A binder for this site on 5-hydroxyisourate hydrolase had to cover a chemically mixed surface, where leucines and aromatic rings lay among histidines, arginines and exposed loop backbone. Burying nonpolar groups is generally favorable, but burying polar ones costs them their hydrogen bonds to water.

Target sequence: MTDGFLTTHVLDTARGVPAAGMRVELFRLEGEGRTLVRSVQTNSDGRTDEPLVPKGELERGRYELLFSVGEYFGGSGTSDEPPFLDTVPIRFGISEPDSHYHVPLLASPYSYSTYRGS

The starting design was a 90-residue minibinder that faced the target with its β-sheet.

Starting sequence: DKEKIKKLKDFIYELVDPEDVYEEDEFFVLKSKEKTRDAEDHKIKIFEKLEEIGFKDYSLELENFVEEGEPIANIILTTEDKVFLVYYRN

Predicted structure:
Amino acid sequence: MTDGFLTTHVLDTARGVPAAGMRVELFRLEGEGRTLVRSVQTNSDGRTDEPLVPKGELERGRYELLFSVGEYFGGSGTSDEPPFLDTVPIRFGISEPDSHYHVPLLASPYSYSTYRGS
Amino acid sequence: DKEKIKKLKDFIYELVDPEDVYEEDEFFVLKSKEKTRDAEDHKIKIFEKLEEIGFKDYSLELENFVEEGEPIANIILTTEDKVFLVYYRN
């Protein structure tokens, strides 16, 4: 059983609010392929209700978080088709499955950034 | 470090007249009553304060764009422990 867990937090920088209702998918990367581990929507605080990977389930490996930012902002009246940012993939490694990994997203329709949080 | 973060938060509260504040974990979001035209001056003052209190590893950006026909400006400050967003709209 590992002590680590994986979380995210999404801030909508176009409106200055947590991004509620954004679809977030977690994949495990293996070779040329990927396997879906989790699919959730962010809650009213821009978080997920449960960790993306809870304690005891985190494994060393390569991962991708996929944020459906185009779907999220599309409800706000953007006229672009397809949207400039459609899905945003963030690929990262987990080398210490006993550690907490926090991988947040700051997103607007035209830019994004991430960092390893604490 | 916590002392530097507190000094910065205090400065931002003195600099910017808030309409609303959201703070949760690493996010500190201040929605300003001031208009987008004030954002660049505020970014400069925040930069000067960061240098005064000795922040070393940070990113400070100003974004301007239009959302649903309204001008938006954001000051985004990312530090090791915290992300500050100062949000302006007309």

All structures and outcomes here were predicted computationally, and none was tested experimentally.

## Trial 1: E68T/L85F

With E68T/L85F, predicted binding came out about equal to the starting design, which stayed the running best. The binder's loop residue E68 had only grazed target R15 and S76, and threonine made no lasting contact. On strand 5, phenylalanine lay against target L11 and T13 as leucine had, suggesting room for a larger hydrophobe, although binder D25 and V83 lost contacts with target R47 and L106, respectively.

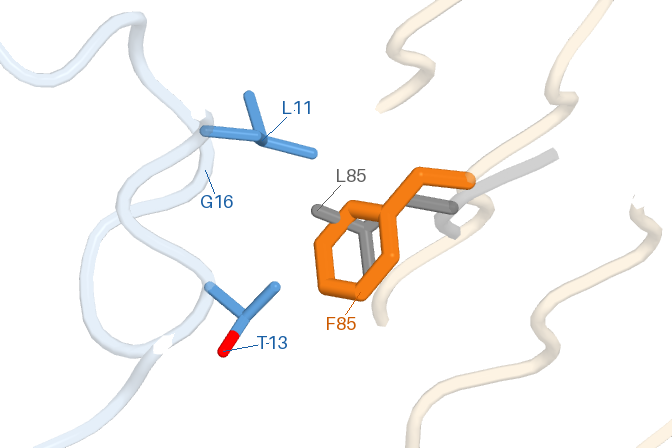
L85F beside target L11, T13 and G16, with the old side chain gray, the new one orange and target residues blue. These views use one predicted model apiece and draw its polar contacts as dashes; a bond that most other predictions lack is treated as absent in the text.

## Trial 2: L85R

Think of L85R as a predicted downgrade to binding. Leucine had covered target L11 and T13, and putting a charge against that largely nonpolar patch was probably costly. The variant could not be placed reliably, so its contacts were unknown.

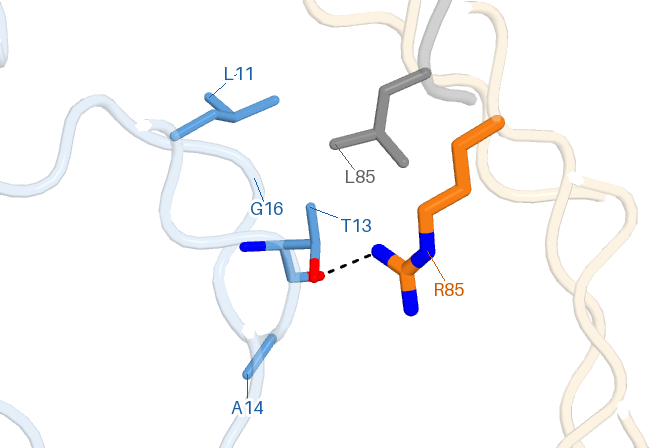
L85R with target L11, T13, A14 and G16.

## Trial 3: E24T/F27E

Scoring E24T/F27E suggested poorer modelled binding, and the complex had no dependable geometry. On strand 1, threonine removed a negative charge near target D45. On strand 2, glutamate replaced a ring that had rested on target H9, L11 and L106. Losing that ring seemed the likelier cause, but the substitutions were not separated.

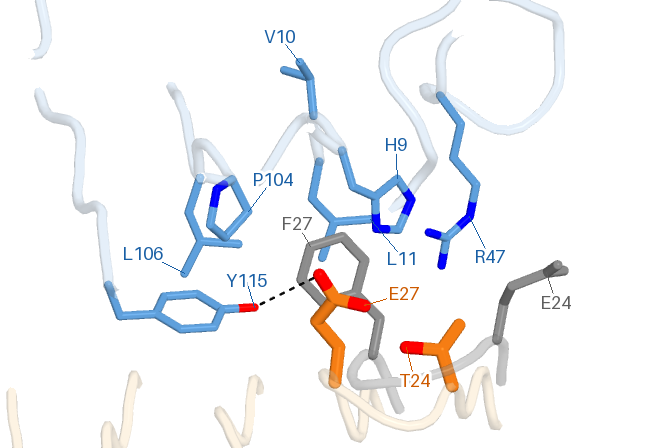
E24T/F27E among target residues including H9, L11, R47 and L106.

## Trial 4: Y87Q

With Y87Q, predicted binding came out far stronger, and this variant became the running best. The strand 5 tyrosine had leaned on target R15 and G16, whereas glutamine hydrogen-bonded to the backbone of target T13 and A14. An amide, able both to donate and to accept hydrogen bonds, apparently suited this loop better than a ring. Elsewhere, binder E24 no longer sat near the like charge of target D45, and binder D25 lost its salt bridge to target R47.

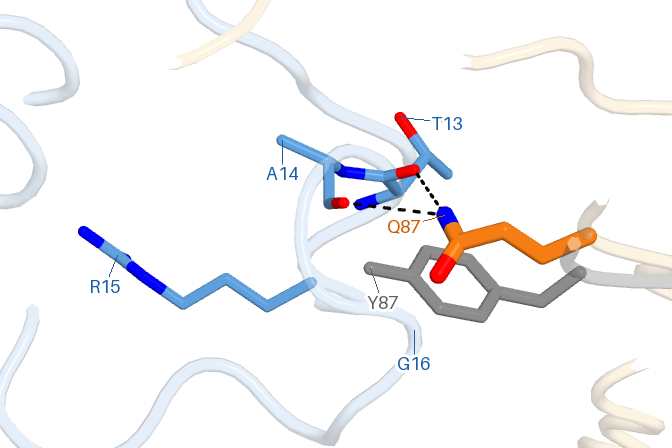
Y87Q alongside target T13, A14, R15 and G16.

## Trial 5: E26V/R89Y

E26V/R89Y amounted to a large downgrade in predicted binding. The binder's loop glutamate had hydrogen-bonded to target H9, H102 and Y115, and its strand 5 arginine to the backbone of target A14. Valine's side chain cannot make such bonds, and tyrosine has a different reach. No reliable pose emerged, and either substitution could have been responsible.

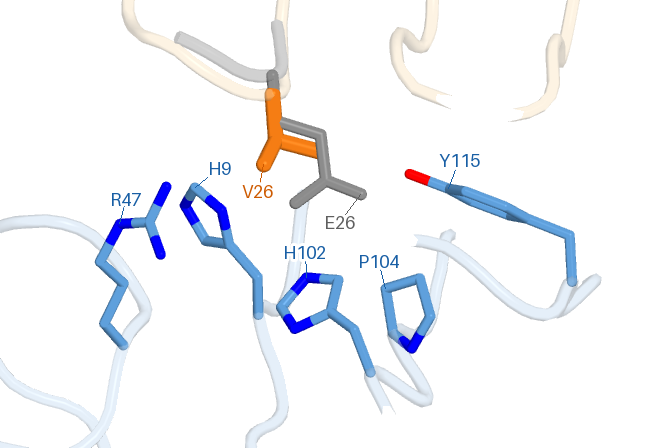
E26V near target H9, H102 and Y115.

## Trial 6: Y22V/T78L

Scoring Y22V/T78L pointed to poorer predicted binding. On strand 1, tyrosine had packed against target P18, which the shorter valine only brushed. On strand 4, leucine kept threonine's contact with target Y115. Binder E24 also ceded its salt bridge with target R47 to binder D25 and approached target D45 again. Lost ring-on-proline packing was a plausible cause, though not an isolated one.

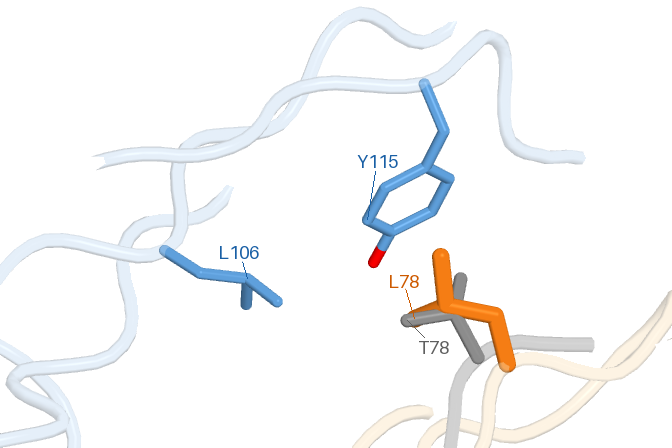
T78L with target L106 and Y115.

## Trial 7: E68N

With E68N, computed binding came out far weaker than for the running best. This binder loop position went from skimming target S76 to skimming target G77 and T78. Binder E24 moved near target D45, while binder D25 regained its salt bridge to target R47. These modest shifts did not explain so large a loss.

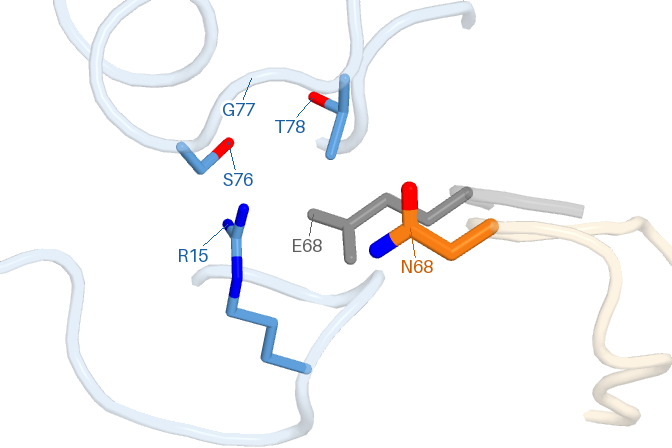
E68N beside target R15, S76, G77 and T78.

## Trial 8: N74Y

Think of N74Y as a large downgrade to modelled binding. The strand 4 asparagine had hydrogen-bonded to the backbone of target T13. Tyrosine merely packed against that residue, and binder L85 lost contact with target L11. The ring probably both sacrificed a polar anchor and disturbed neighboring packing, which a new bond from binder E24 to target H9 did not offset.

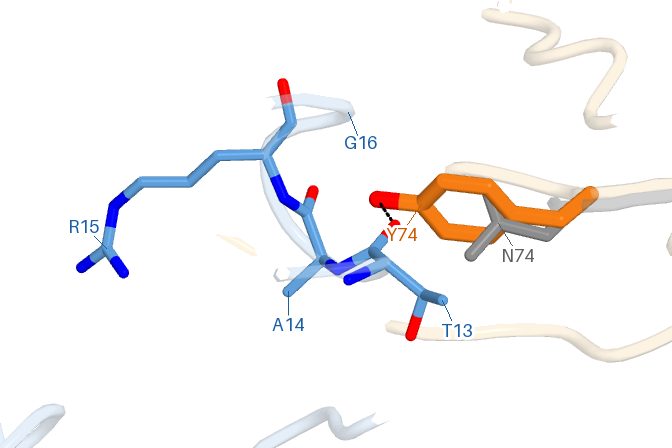
N74Y with target T13, A14, R15 and G16.

## Trial 9: E24S

Scoring E24S suggested essentially unchanged predicted binding, and the substitution was not kept. Serine gave up the strand 1 glutamate's salt bridge to target R47 and only grazed target H9. Binder D25 picked up that arginine, so the neighboring acid may have compensated.

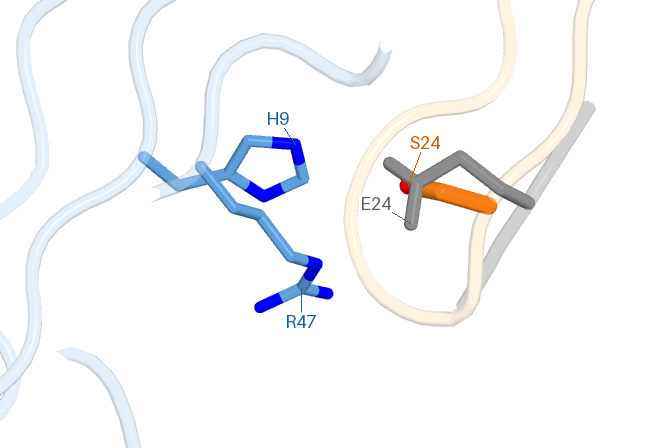
E24S with target H9 and R47.

## Trial 10: L85N

With L85N, predicted binding came out far weaker. Leucine's packing against target L11 and T13 dwindled to glancing contact, despite gains elsewhere in the interface. Taken with the phenylalanine and arginine variants, this suggested that binder position 85 needed a substantial nonpolar side chain.

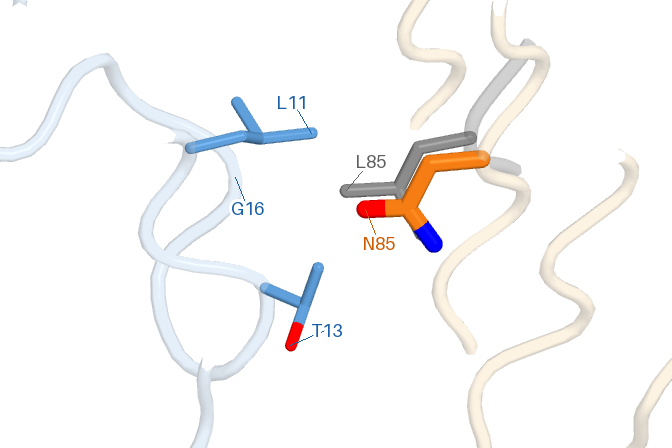
L85N next to target L11, T13 and G16.

## Trial 11: I76V

I76V was a downgrade to computed binding. The strand 4 isoleucine had lightly touched target T13 and L106, and valine, a carbon shorter, reached only the latter. Binder E63 also lost its hydrogen bond to target S111. The extra carbon may have helped seat the sheet, though such faint contacts were thin evidence.

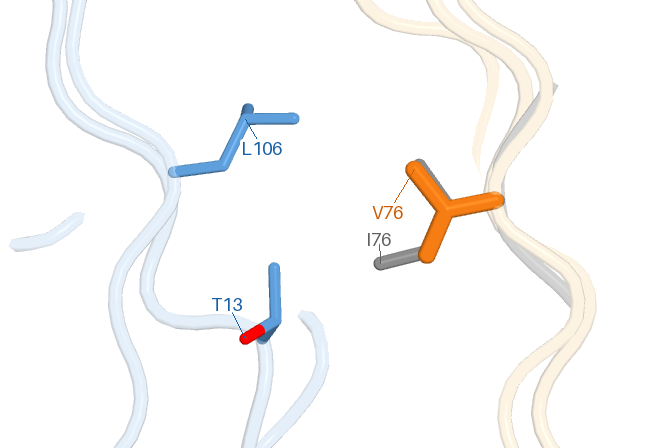
I76V with target T13 and L106.

## Trial 12: I5L/T78I

Scoring I5L/T78I suggested better predicted binding, and both substitutions joined the running best. Binder position 5, in the first helix, had no persistent target contact before or after. On strand 4, isoleucine kept threonine's contact with target Y115 and added target L106. Replacing a hydroxyl with hydrocarbon plausibly suited that hydrophobic patch, but an indirect contribution from the helix could not be excluded.

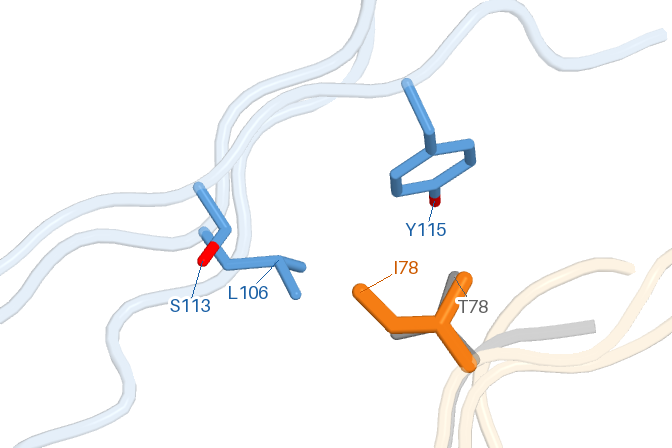
T78I with target L106, S113 and Y115.

## Trial 13: F27R

With F27R, modelled binding came out far weaker than for the running best. The strand 2 phenylalanine had spanned target H9, V10, L11 and L106. Arginine still lay against target H9 and L11 and even hydrogen-bonded to the histidine's backbone, but that apparently could not repay the lost packing and the cost of burying a charge.

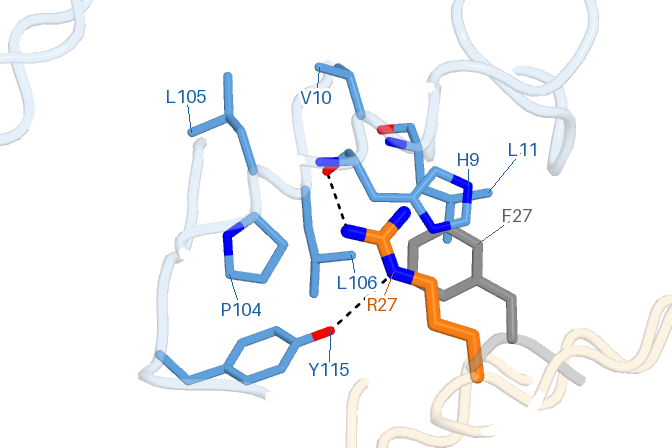
F27R among target residues including H9, V10, L11 and L106.

## Trial 14: Q87N

Think of Q87N as a large predicted downgrade to binding. Asparagine kept the hydrogen bond to the backbone of target A14 but lost the one to target T13, and binder F27 slipped off target V10. Since the amide was the same and only a methylene was missing, reach was probably what mattered.

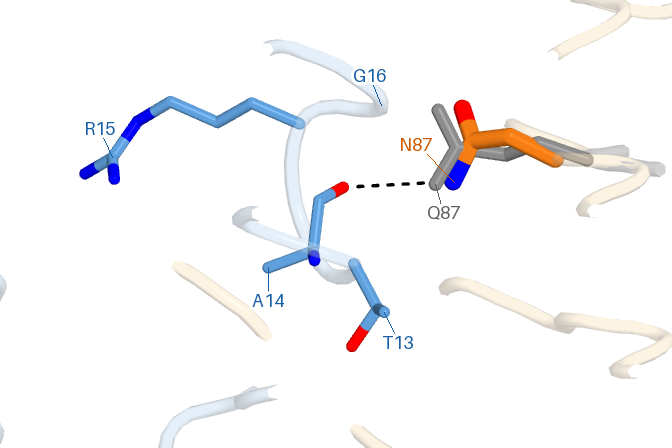
Q87N alongside target T13, A14, R15 and G16.

## Trial 15: N74T

Scoring N74T indicated far poorer computed binding. Threonine hardly reached target T13 and lost asparagine's bond to its backbone, while binder K31 came away from target G16. Both a large and a small replacement had now lost this hydrogen bond and fared badly, which argued for its importance.

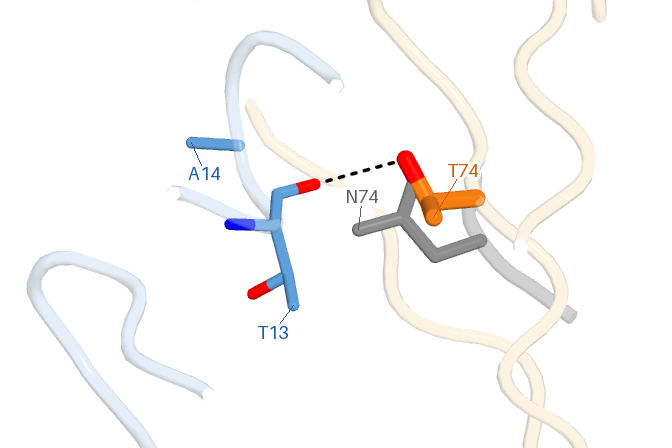
N74T with target T13 and A14.

## Trial 16: E63Q

With E63Q, predicted binding came out about equal to the running best, so glutamate stayed. Its hydrogen bond from strand 3 to target S111 faded to a light touch with glutamine. Neither that bond nor the charge seemed to contribute much, perhaps because water competed well for the serine.

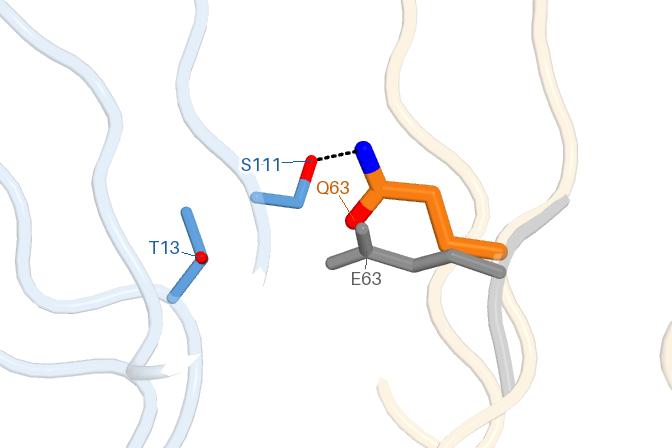
E63Q with target T13 and S111.

## Trial 17: F27I

F27I amounted to a large downgrade in modelled binding. Isoleucine retained target H9 but lost target V10, L11 and L106, and binder E26, F65 and I78 lost contacts too. Hydrophobicity alone was evidently insufficient, and the ring's breadth probably let it span this patch.

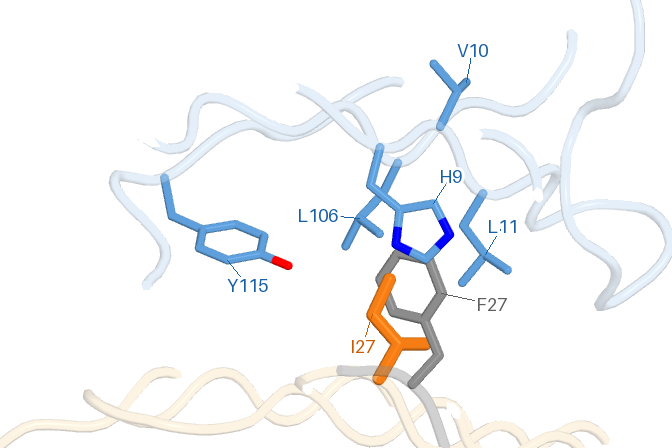
F27I with target H9, V10, L11, L106 and Y115.

## Trial 18: E67F

Scoring E67F suggested better predicted binding, making this the running best. The strand 3 glutamate had touched target A14 and formed a salt bridge with target R15. Phenylalanine packed against both and extended to target F73 and P109. The added nonpolar burial likely outweighed the salt bridge.

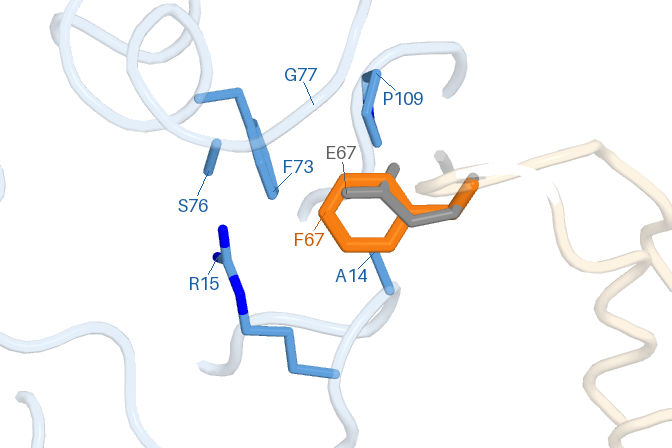
E67F among target residues including A14, R15, F73 and P109.

## Trial 19: Y22F

Think of Y22F as neutral for predicted binding; it was not carried forward. Either ring on strand 1 rested on target P18, so the hydroxyl appeared dispensable. Binder F67 also gained contact with target G77, without evident benefit.

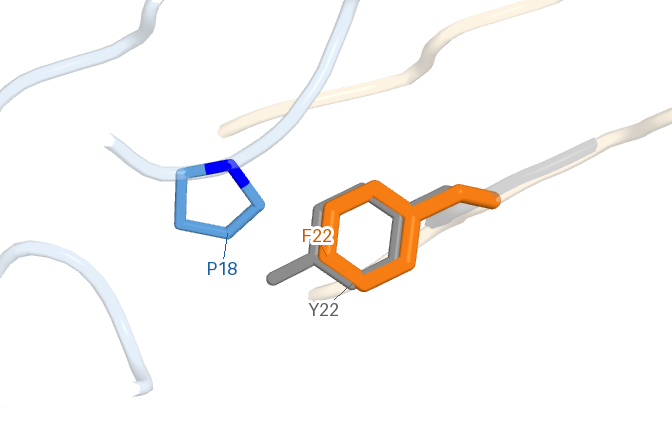
Y22F beside target P18.

## What the predictions favored

The best design overall came from trial 18 and carried I5L/E67F/T78I/Y87Q. Its interface was modelled confidently, and its predicted binding was far stronger than the starting design's.

Final sequence: DKEKLKKLKDFIYELVDPEDVYEEDEFFVLKSKEKTRDAEDHKIKIFEKLEEIGFKDYSLELENFVFEGEPIANIILITEDKVFLVQYRN

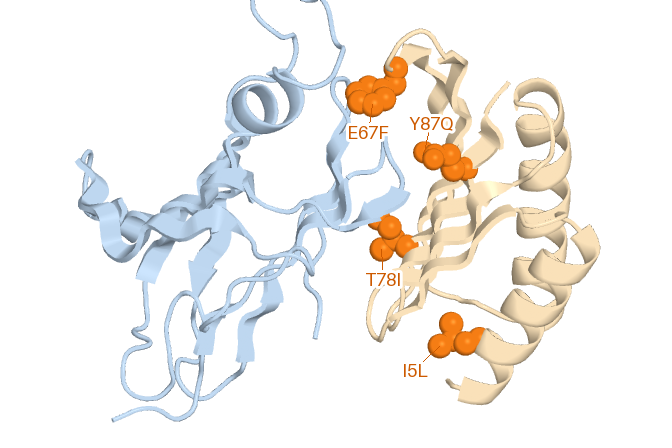
The whole final complex, with the target pale blue, the binder pale orange and the I5L/E67F/T78I/Y87Q side chains as orange spheres.

The predictions favored broad nonpolar cover over target L11, L106 and Y115: an aromatic ring at binder position 27, leucine or phenylalanine at 85, and probably isoleucine at 78. Binder position 76 did better with isoleucine than valine, and rings suited binder positions 67, near target F73 and P109, and 22, against target P18.

Along the backbone of target T13 and A14, they favored amides of matching length, asparagine at binder position 74 and glutamine at 87. Binder E26 and R89 looked worth keeping, though they were only changed together, while positions 24 and 63 tolerated uncharged polar replacements. The substitutions to avoid were charged or small polar residues on the hydrophobic patch, loss of the ring at binder position 27, anything that broke the amides' backbone hydrogen bonds and, for unclear reasons, asparagine at binder position 68.